# Reshaping a nanobody against a Prunus LEA-2 protein

The target is a late embryogenesis abundant (LEA-2 subgroup) domain-containing protein from Prunus, possibly a single domain of it: MTHPETYKVPEFNVTNAQLNRLNYTETNHTLSYNLALNITLTNPNKKILFKLTDIQVIAYHQNKRFGLVTLMDRQTLFDQNPKSSSVFNNAVIQGWKPMMFEEPVLPNADLYNIDVVIAFREKGGGLSGQVMCNLKLPLSFNGTSWNCYKTTKCSKVFYYRGS

The starting binder is a 119-residue nanobody: QVQLVESGGGLVQAGGTLKLSCAASGSIDDINGVAWYRQAPGKQRELVASIAFFDDTIYADSVKGRFTISKDNAENTLYLRMNSLKPEDTAVYYCKALSIRGGKVYDYWGQGTQVTVSS

Computed backbone of the complex, before any changes:
């Protein structure tokens, strides 16, 4: 045995993002939202396989969680081969909920700050954790085109080994 | 700003039970990752138990099977139920939470609560 490969964590990128709705009704404190994402998962290891059981995507505005979508749940095992990528297209976070914000959600801001947390879980004993992708998105009019021109690399929040 | 306040510590005989509480000033739904740590005199602070995303629970080997971590989002409270306590569990127990603000992750710590286990 020579130099063992140092384990490299899963890499997540947001390759496209479209904010179709972010409406806040101040009189009843309700946020209505629609965010569509394309996400790439990359295994940067030469030999180590990822056996993933869960991937969830959680969206935040002004430090408040507003919605989520599940890309993969624990009913399905997903193998991410070494040196390969998988694409999750059109992951949509949409709905409405009561929320309180400390600052106004302006209806005509040039860009909205949207933080996206991607949570992932490997099969027993593997690495699990969260990464965060900081997006600045215009509100899309009529949803006719994607406005995210630059891939956003997500960075570590924390990792842990599951049981 | 998030504040964490621990309670429920005290003096207990070996083999006894305690339940620690950690009340959070912010909504627990806005806090990613919650944990209990402890620090015995002259030792480094160590992880005791945590609840990670997907509701995974993580326990130090020394407490597995004896301690149970839980949370109540409606009451905005984190708990640690400690059974079969041993003198080596004597420590100050701290609650920790992670929170996202301005696109960054912050650690918040409570003031600690003393647990003393007599033989």
């Amino acid at each position: 045995m020579t130099h063992p490969e140092t384990y490299k964590v899963p890499e997540f990128n947001v390759t496209n993002a479209q904010l179709n709705r972010l409406n806040y009704t101040e009189t009843n404190h309700t946020l209505s939202y629609n965010l569509a994402l394309n996400i790439t998962l990359t295994n940067p290891n030469k030999k180590i396989l990822f056996k993933l059981t869960d991937i969830q995507v959680i969206a935040y505005h002004q430090n408040k969680r507003f919605g989520l979508v599940t890309l993969m749940d624990r009913q399905t095992l997903f193998d991410q081969n070494p040196k390969s990528s998988s694409v999750f297209n059109n992951a949509v976070i949409q709905g409405w909920k009561p929320m309180m914000f400390e600052e106004p959600v302006l209806p005509n801001a040039d860009l909205y700050n949207i933080d996206v947390v991607i949570a992932f879980r490997e099969k027993g004993g593997g690495l699990s954790g969260q990464v965060m992708c900081n997006l600045k998105l215009p509100l899309s009019f009529n949803g006719t085109s994607w406005n995210c021109y630059k891939t956003t690399k997500c960075s570590k929040v924390f990792y842990y080994r599951g049981s | 700003q998030v504040q964490l306040v621990e309670s429920g510590g005290g003096l207990v005989q070996a083999g006894g039970t305690l339940k620690l509480s950690c009340a959070a000033s912010g909504s627990i739904d806005d806090i990613n990752g919650v944990a209990w740590y402890r620090q015995a005199p002259g030792k480094q602070r160590e992880l005791v138990a945590s609840i990670a995303f997907f509701d995974d629970t993580i326990y130090a080997d020394s407490v597995k099977g004896r301690f149970t971590i839980s949370k109540d989002n409606a009451e905005n409270t984190l708990y640690l139920r400690m059974n079969s306590l041993k003198p080596e569990d004597t420590a100050v127990y701290y609650c920790k939470a992670l929170s996202i603000r301005g696109g960054k992750v912050y650690d918040y710590w409570g003031q600690g609560t003393q647990v003393t286990v007599s033989s």

The site lies mostly on target strands, which present nonpolar and aromatic residues (Ile58, Tyr60, Ala119, Met132, Val157, Phe158, Tyr160) among charged ones (Lys64, Arg65, Asp115, Arg121). Loops add Gln62, Asn63, Glu102 and Glu103.

Every structure and every effect on binding here is a computed prediction, not a measurement. Nanobody numbering is sequential along the chain. Each step alters the incumbent, the best design so far, and is compared with it. The starting design has no dependable modelled position on the target.

## Val105 to Ile

The binder's Val105, in CDR3, has no established partner. Does Ile tend to improve or spoil predicted binding?

It tends to spoil it, so Val stays. Ile adds just one carbon, and with the complex still unresolved, no contact explains the drop.

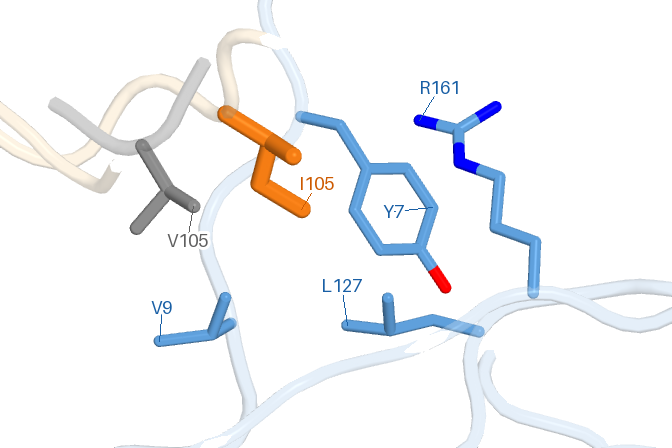
Val105 to Ile near target Tyr7, Val9, Leu127 and Arg161, with the old binder laid onto the new pose, the old side chain gray, the new one orange and target residues blue. These views use one predicted model apiece and draw its polar contacts as dashes; only those that persist from model to model count as bonds in the text.

## Ile100 to Val

Also in CDR3 is the binder's Ile100, its contacts unknown. Could Val cost the binder some of its modelled grip?

Yes, the predicted grip loosens, and Ile remains. Val offers less nonpolar surface, but no reliable pose shows whether that matters.

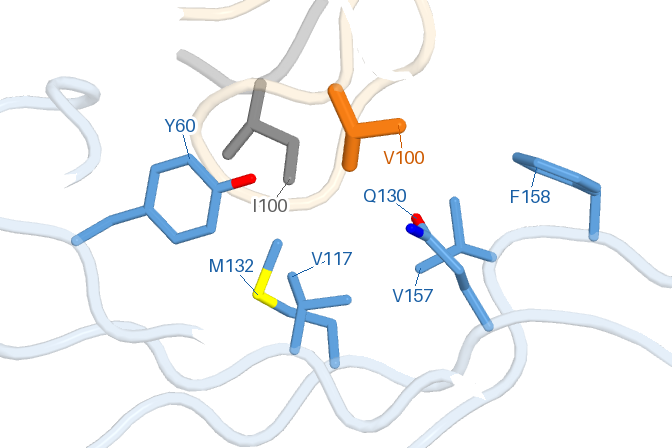
Ile100 to Val, with target Tyr60, Val117, Gln130, Met132, Val157 and Phe158.

## Ile58 to Tyr

The binder's Ile58 sits in CDR2, with no assignable contacts. Would you estimate that Tyr strengthens, weakens or preserves binding?

It weakens it, by the computed estimate, and is dropped. The placement stays uncertain, so a poor fit for the bulky ring is only a guess.

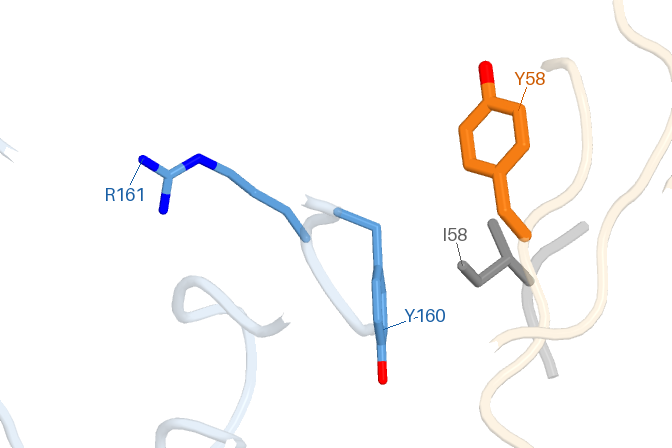
Binder Ile58 to Tyr, with target Tyr160 and Arg161.

## Leu98 to Asp

The binder's Leu98 lies near the start of CDR3, without a known partner. Does the Asp variant retain, exceed or fall short of the incumbent's predicted binding?

It falls short in the model and is discarded, still without a settled pose. A charge is costly to bury, which could matter if this position is sheltered.

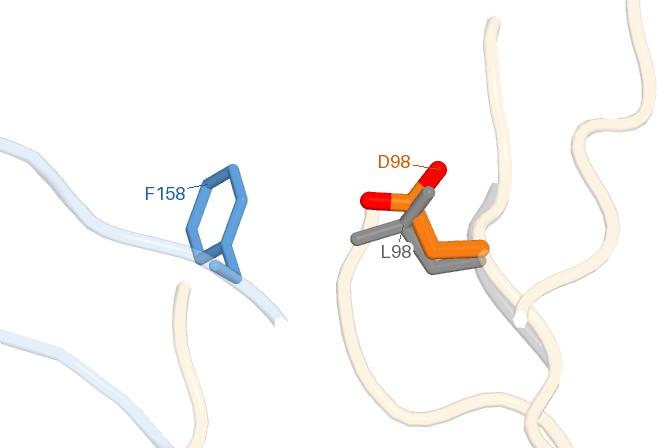
Leu98 to Asp, with target Phe158.

## Ala52 to Gly and Leu98 to Gln

Now the binder's Ala52 in CDR2 becomes Gly while its Leu98 becomes Gln, neither having defined contacts. Does the pair gain or lose predicted affinity?

It loses predicted affinity, and neither replacement is kept. Both reduce hydrophobic character, but the pose remains unclear and their effects cannot be separated.

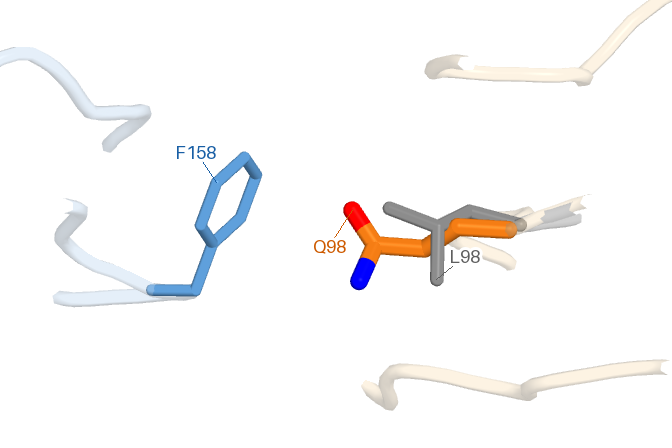
Leu98 to Gln beside target Phe158, with the old binder laid onto the new pose.

## Gly102 to Thr

The binder's Gly102, in CDR3, has no contact we can trust. Is modelled binding gained or reduced with Thr?

It is reduced, so Gly stays. A branched side chain restricts the backbone, though this unsettled complex cannot confirm that as the cause.

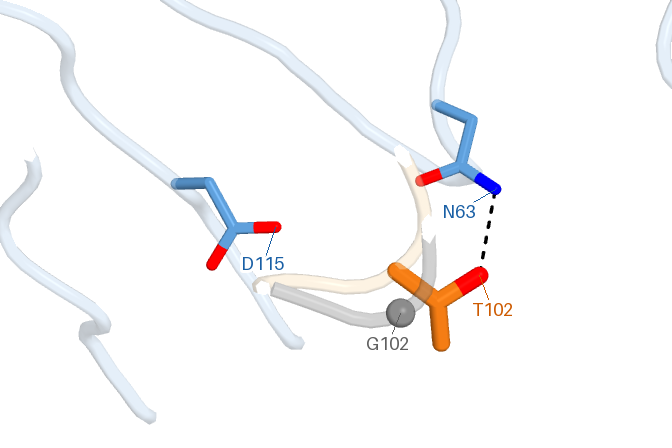
Gly102 to Thr, with target Asn63 and Asp115.

## Asp56 to Asn

The binder's Asp56 gives CDR2 a negative charge, as yet without an identified partner. Should we expect Asn to improve or spoil binding?

It is predicted to spoil it, and Asp is retained. No credible pose emerges, but since Asn nearly preserves the shape, the charge may matter.

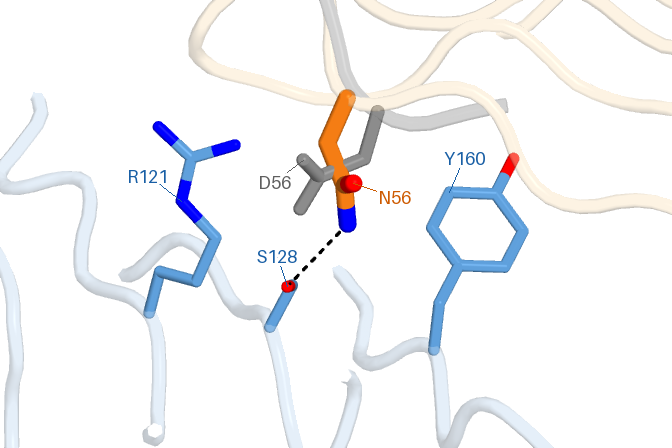
Asp56 to Asn, with target Arg121, Ser128 and Tyr160.

## Ala52 to Ser

We return to the binder's Ala52, whose neighbours on the target are unknown. Could Ser cost some predicted grip?

Yes, the modelled grip loosens, and Ala stays. The added hydroxyl may be unwelcome, although there are no dependable contacts to judge by.

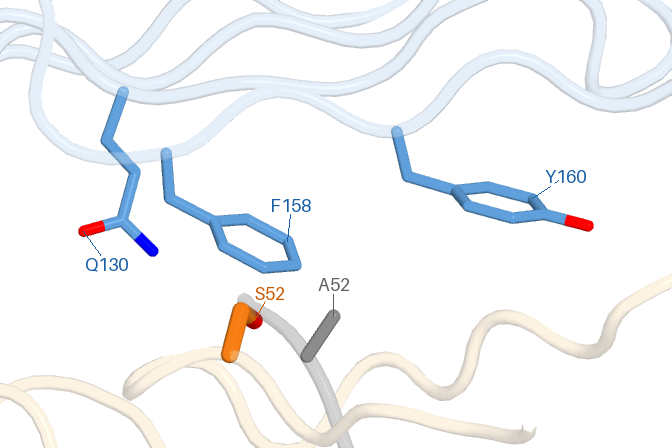
Ala52 to Ser, with target Gln130, Phe158 and Tyr160.

## Asp56 to Thr

The binder's Asp56 still has no defined partner. What is your estimate for Thr: stronger, weaker or preserved binding?

Weaker, by the computed estimate, so the starting design remains the incumbent. The pose is again uncertain, but both neutral replacements fare worse, suggesting that the carboxylate is useful.

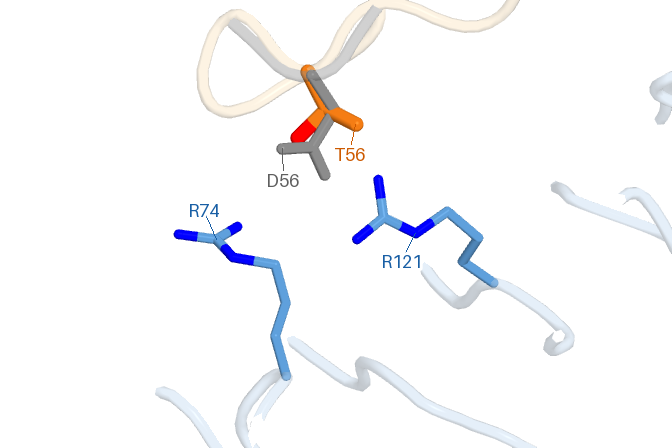
Asp56 to Thr near target Arg74 and Arg121, with the old binder laid onto the new pose.

## Asn32 to Leu and Gly102 to Ser

The binder's Asn32 in CDR1 becomes Leu, and its Gly102 becomes Ser; neither has established contacts beforehand. Does this variant match, exceed or fall short of the incumbent's predicted binding?

It exceeds it by a wide margin in the model, and both replacements enter the new incumbent. A definite pose appears: Leu32 rests against target Tyr60, and its backbone hydrogen-bonds to target Gln130. Ser102 makes no consistent contact.

Leucine suits an aromatic neighbour, which it can cover without burying a polar amide. That is a plausible explanation, but neither replacement is tested alone, so the credit belongs to the pair.

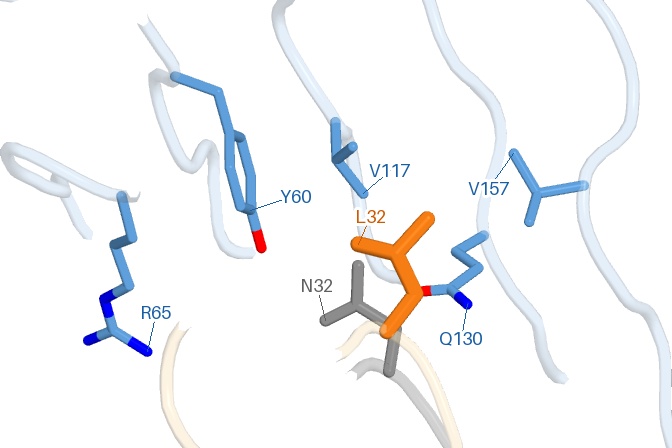
Asn32 to Leu, with target Tyr60, Arg65, Val117, Gln130 and Val157.

## Phe54 to Ile

In CDR2, the binder's Phe54 lies against target Asp54, Gln56, Ala119, Phe120 and Arg121. Does Ile gain or lose predicted affinity?

It loses a great deal of predicted affinity, and Phe stays. The binder no longer settles into a reliable position. Hydrophobicity alone seems insufficient: a broad, flat ring can probably span this patch of strands as a short, branched side chain cannot.

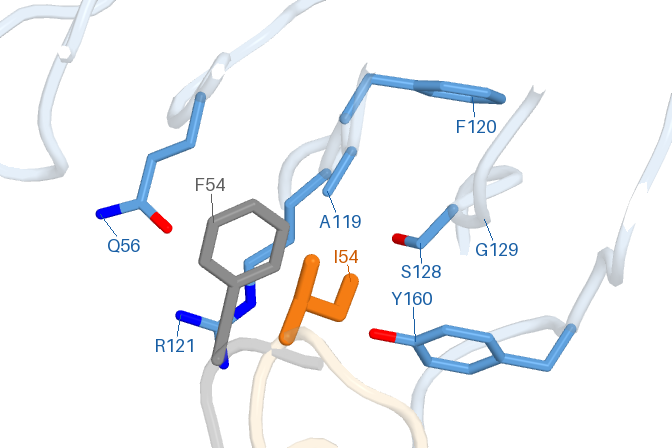
Phe54 to Ile, with the variant laid onto the earlier design's pose near target Gln56, Ala119, Phe120, Arg121 and Tyr160.

## Leu98 to Gln

The binder's Leu98 has no persistent target contact in the incumbent. Is modelled binding gained or reduced with Gln alone?

It is sharply reduced, the defined pose disappears, and Leu is kept. Direct contacts do not explain this. Since Asp also fares poorly here, Leu may help hold CDR3 in shape through nonpolar packing.

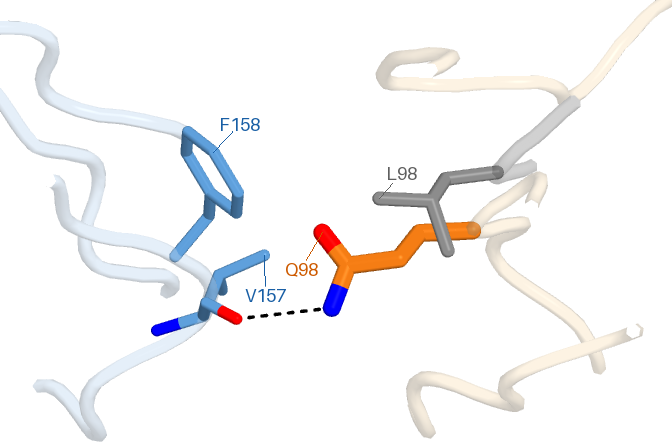
Leu98 to Gln, with target Val157 and Phe158.

## Ile31 to Phe

The binder's Ile31, in CDR1, likewise makes no lasting contact with the target. Does Phe tend to improve or spoil predicted binding?

It improves the prediction greatly and joins the incumbent. Yet Phe31 only grazes target Tyr60, and the other changes occur in CDR3. Binder Arg101 now leans on target Gln62 and forms a salt bridge with target Glu103. The backbone of binder Ser102 gains a hydrogen bond to target Asp115, while that of binder Gly103 loses one to target Asn134.

The ring therefore seems to act indirectly, perhaps by shifting how the loops sit together.

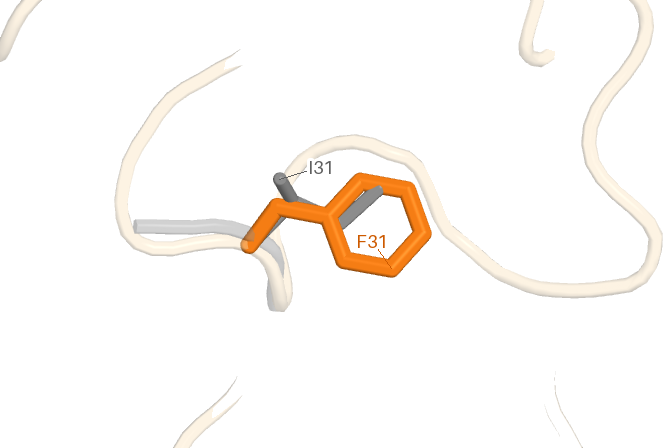
Ile31 to Phe, with no target residue close enough to be drawn.

## Ile58 to Leu and Ile100 to Asn

The binder's Ile58 packs against target Tyr160, and its Ile100 against target Tyr60, Asp115 and Met132. Could Leu and Asn, respectively, cost some modelled grip?

Yes, the predicted grip loosens severely, and both isoleucines stay. Leu58 still meets Tyr160. Asn100 keeps Met132 and hydrogen-bonds to Asp115 and, through a backbone link, Asn63, but it leaves Tyr60. Binder Leu32 picks up Met132, while Arg101 loses both its partners and binder Gln1 loses its backbone hydrogen bond to target Glu102.

The new hydrogen bonds may be poor compensation for nonpolar packing on Tyr60, though Leu58 could share the blame.

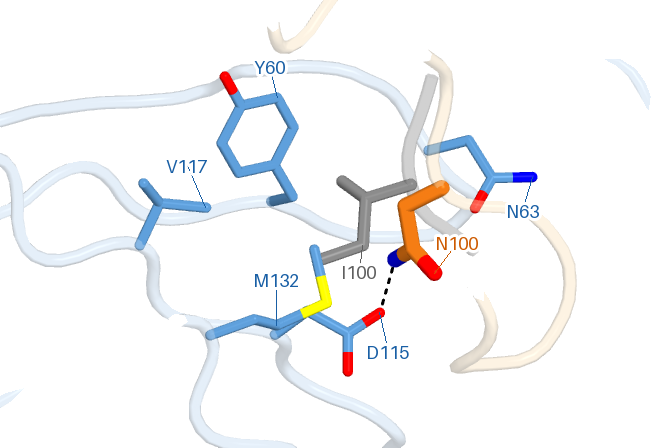
Ile100 to Asn, with target Tyr60, Asn63, Asp115, Val117 and Met132.

## Ser102 to Arg

The binder's Ser102 hydrogen-bonds to target Asn113 and, through its backbone, to target Asp115. Would you estimate that Arg strengthens, weakens or preserves binding?

It roughly preserves it, by the computed estimate, so the incumbent stands. Arg102 keeps the backbone bond and exchanges the Asn113 bond for a salt bridge with target Glu103. One polar interaction apparently offsets the other.

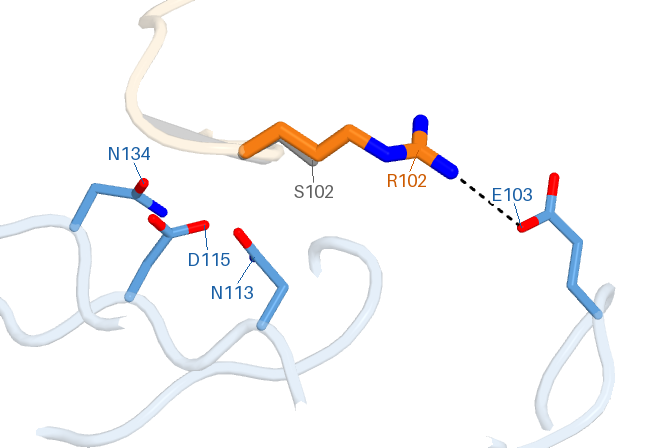
Ser102 to Arg, with target Glu103, Asn113, Asp115 and Asn134.

## Phe53 to Arg

The binder's Phe53, in CDR2, rests on target Ile58, Ala119 and Gln130. Does the Arg variant retain, exceed or fall short of the incumbent's predicted binding?

It retains about the same modelled binding and is not adopted. Arg53 covers the same residues and adds hydrogen bonds to target Tyr60 and Gln130, but brings its positive charge near target Arg65. Binder Ala52 also loses its packing on target Phe158, and binder Phe54 its backbone bond to target Arg121. Arginine's long stem probably stands in for the ring, with the gains and losses cancelling.

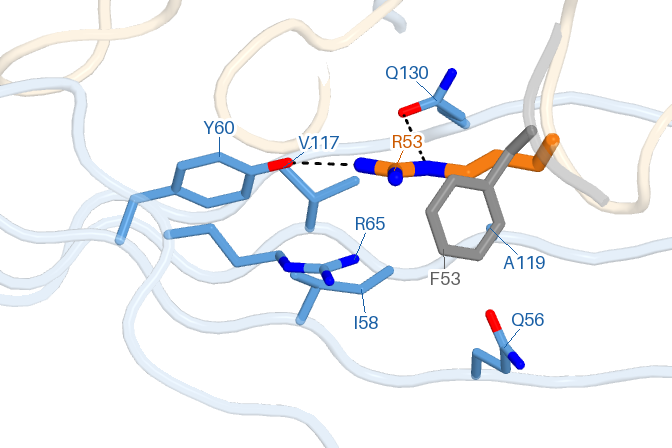
Phe53 to Arg, with target Gln56, Ile58, Tyr60, Arg65, Ala119 and Gln130.

## What this target asks of a binder

The best design carries Ile31 to Phe, Asn32 to Leu and Gly102 to Ser: QVQLVESGGGLVQAGGTLKLSCAASGSIDDFLGVAWYRQAPGKQRELVASIAFFDDTIYADSVKGRFTISKDNAENTLYLRMNSLKPEDTAVYYCKALSIRSGKVYDYWGQGTQVTVSS

Its predicted binding is far better than that of the start, and its interface is modelled with confidence.

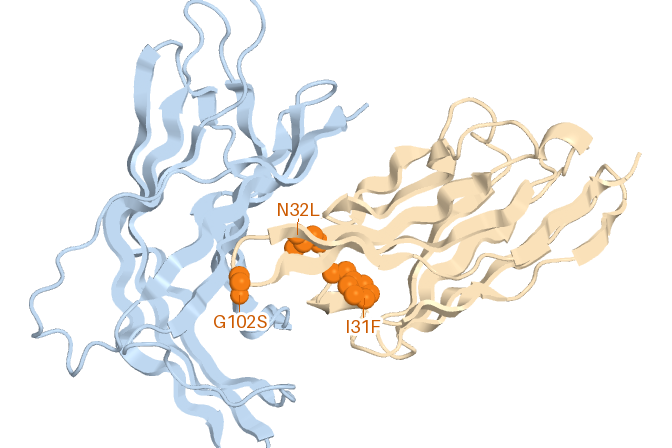
The whole final complex, with the target pale blue, the binder pale orange and the side chains that differ from the start as orange spheres.

The predictions favor nonpolar coverage of the target's strands. Binder Leu32 and Ile100 share target Tyr60, and binder Phe54 spans the patch around target Ala119 and Phe120. Binder Ala52, Ile58, Leu98 and Val105 cover the region of target Val157, Phe158 and Tyr160. Phe is also favored at binder position 31, despite scarcely reaching the target.

Around this core, the modelled interface pairs opposite charges: binder Asp30 with target Lys64, binder Asp56 with target Arg121, and binder Arg101 with target Glu103. The CDR3 backbone at positions 102 and 103 bonds to target Asp115. Binder positions 53 and 102 accept Arg without a clear predicted benefit.

The predictions argue against replacing the ring of binder Phe54 with Ile or making position 98 polar. More tentatively, because the evidence comes from uncertain poses or paired replacements, they favor keeping Ala52 small and nonpolar, Asp56 charged, Val at 105, and Ile at both 58 and 100.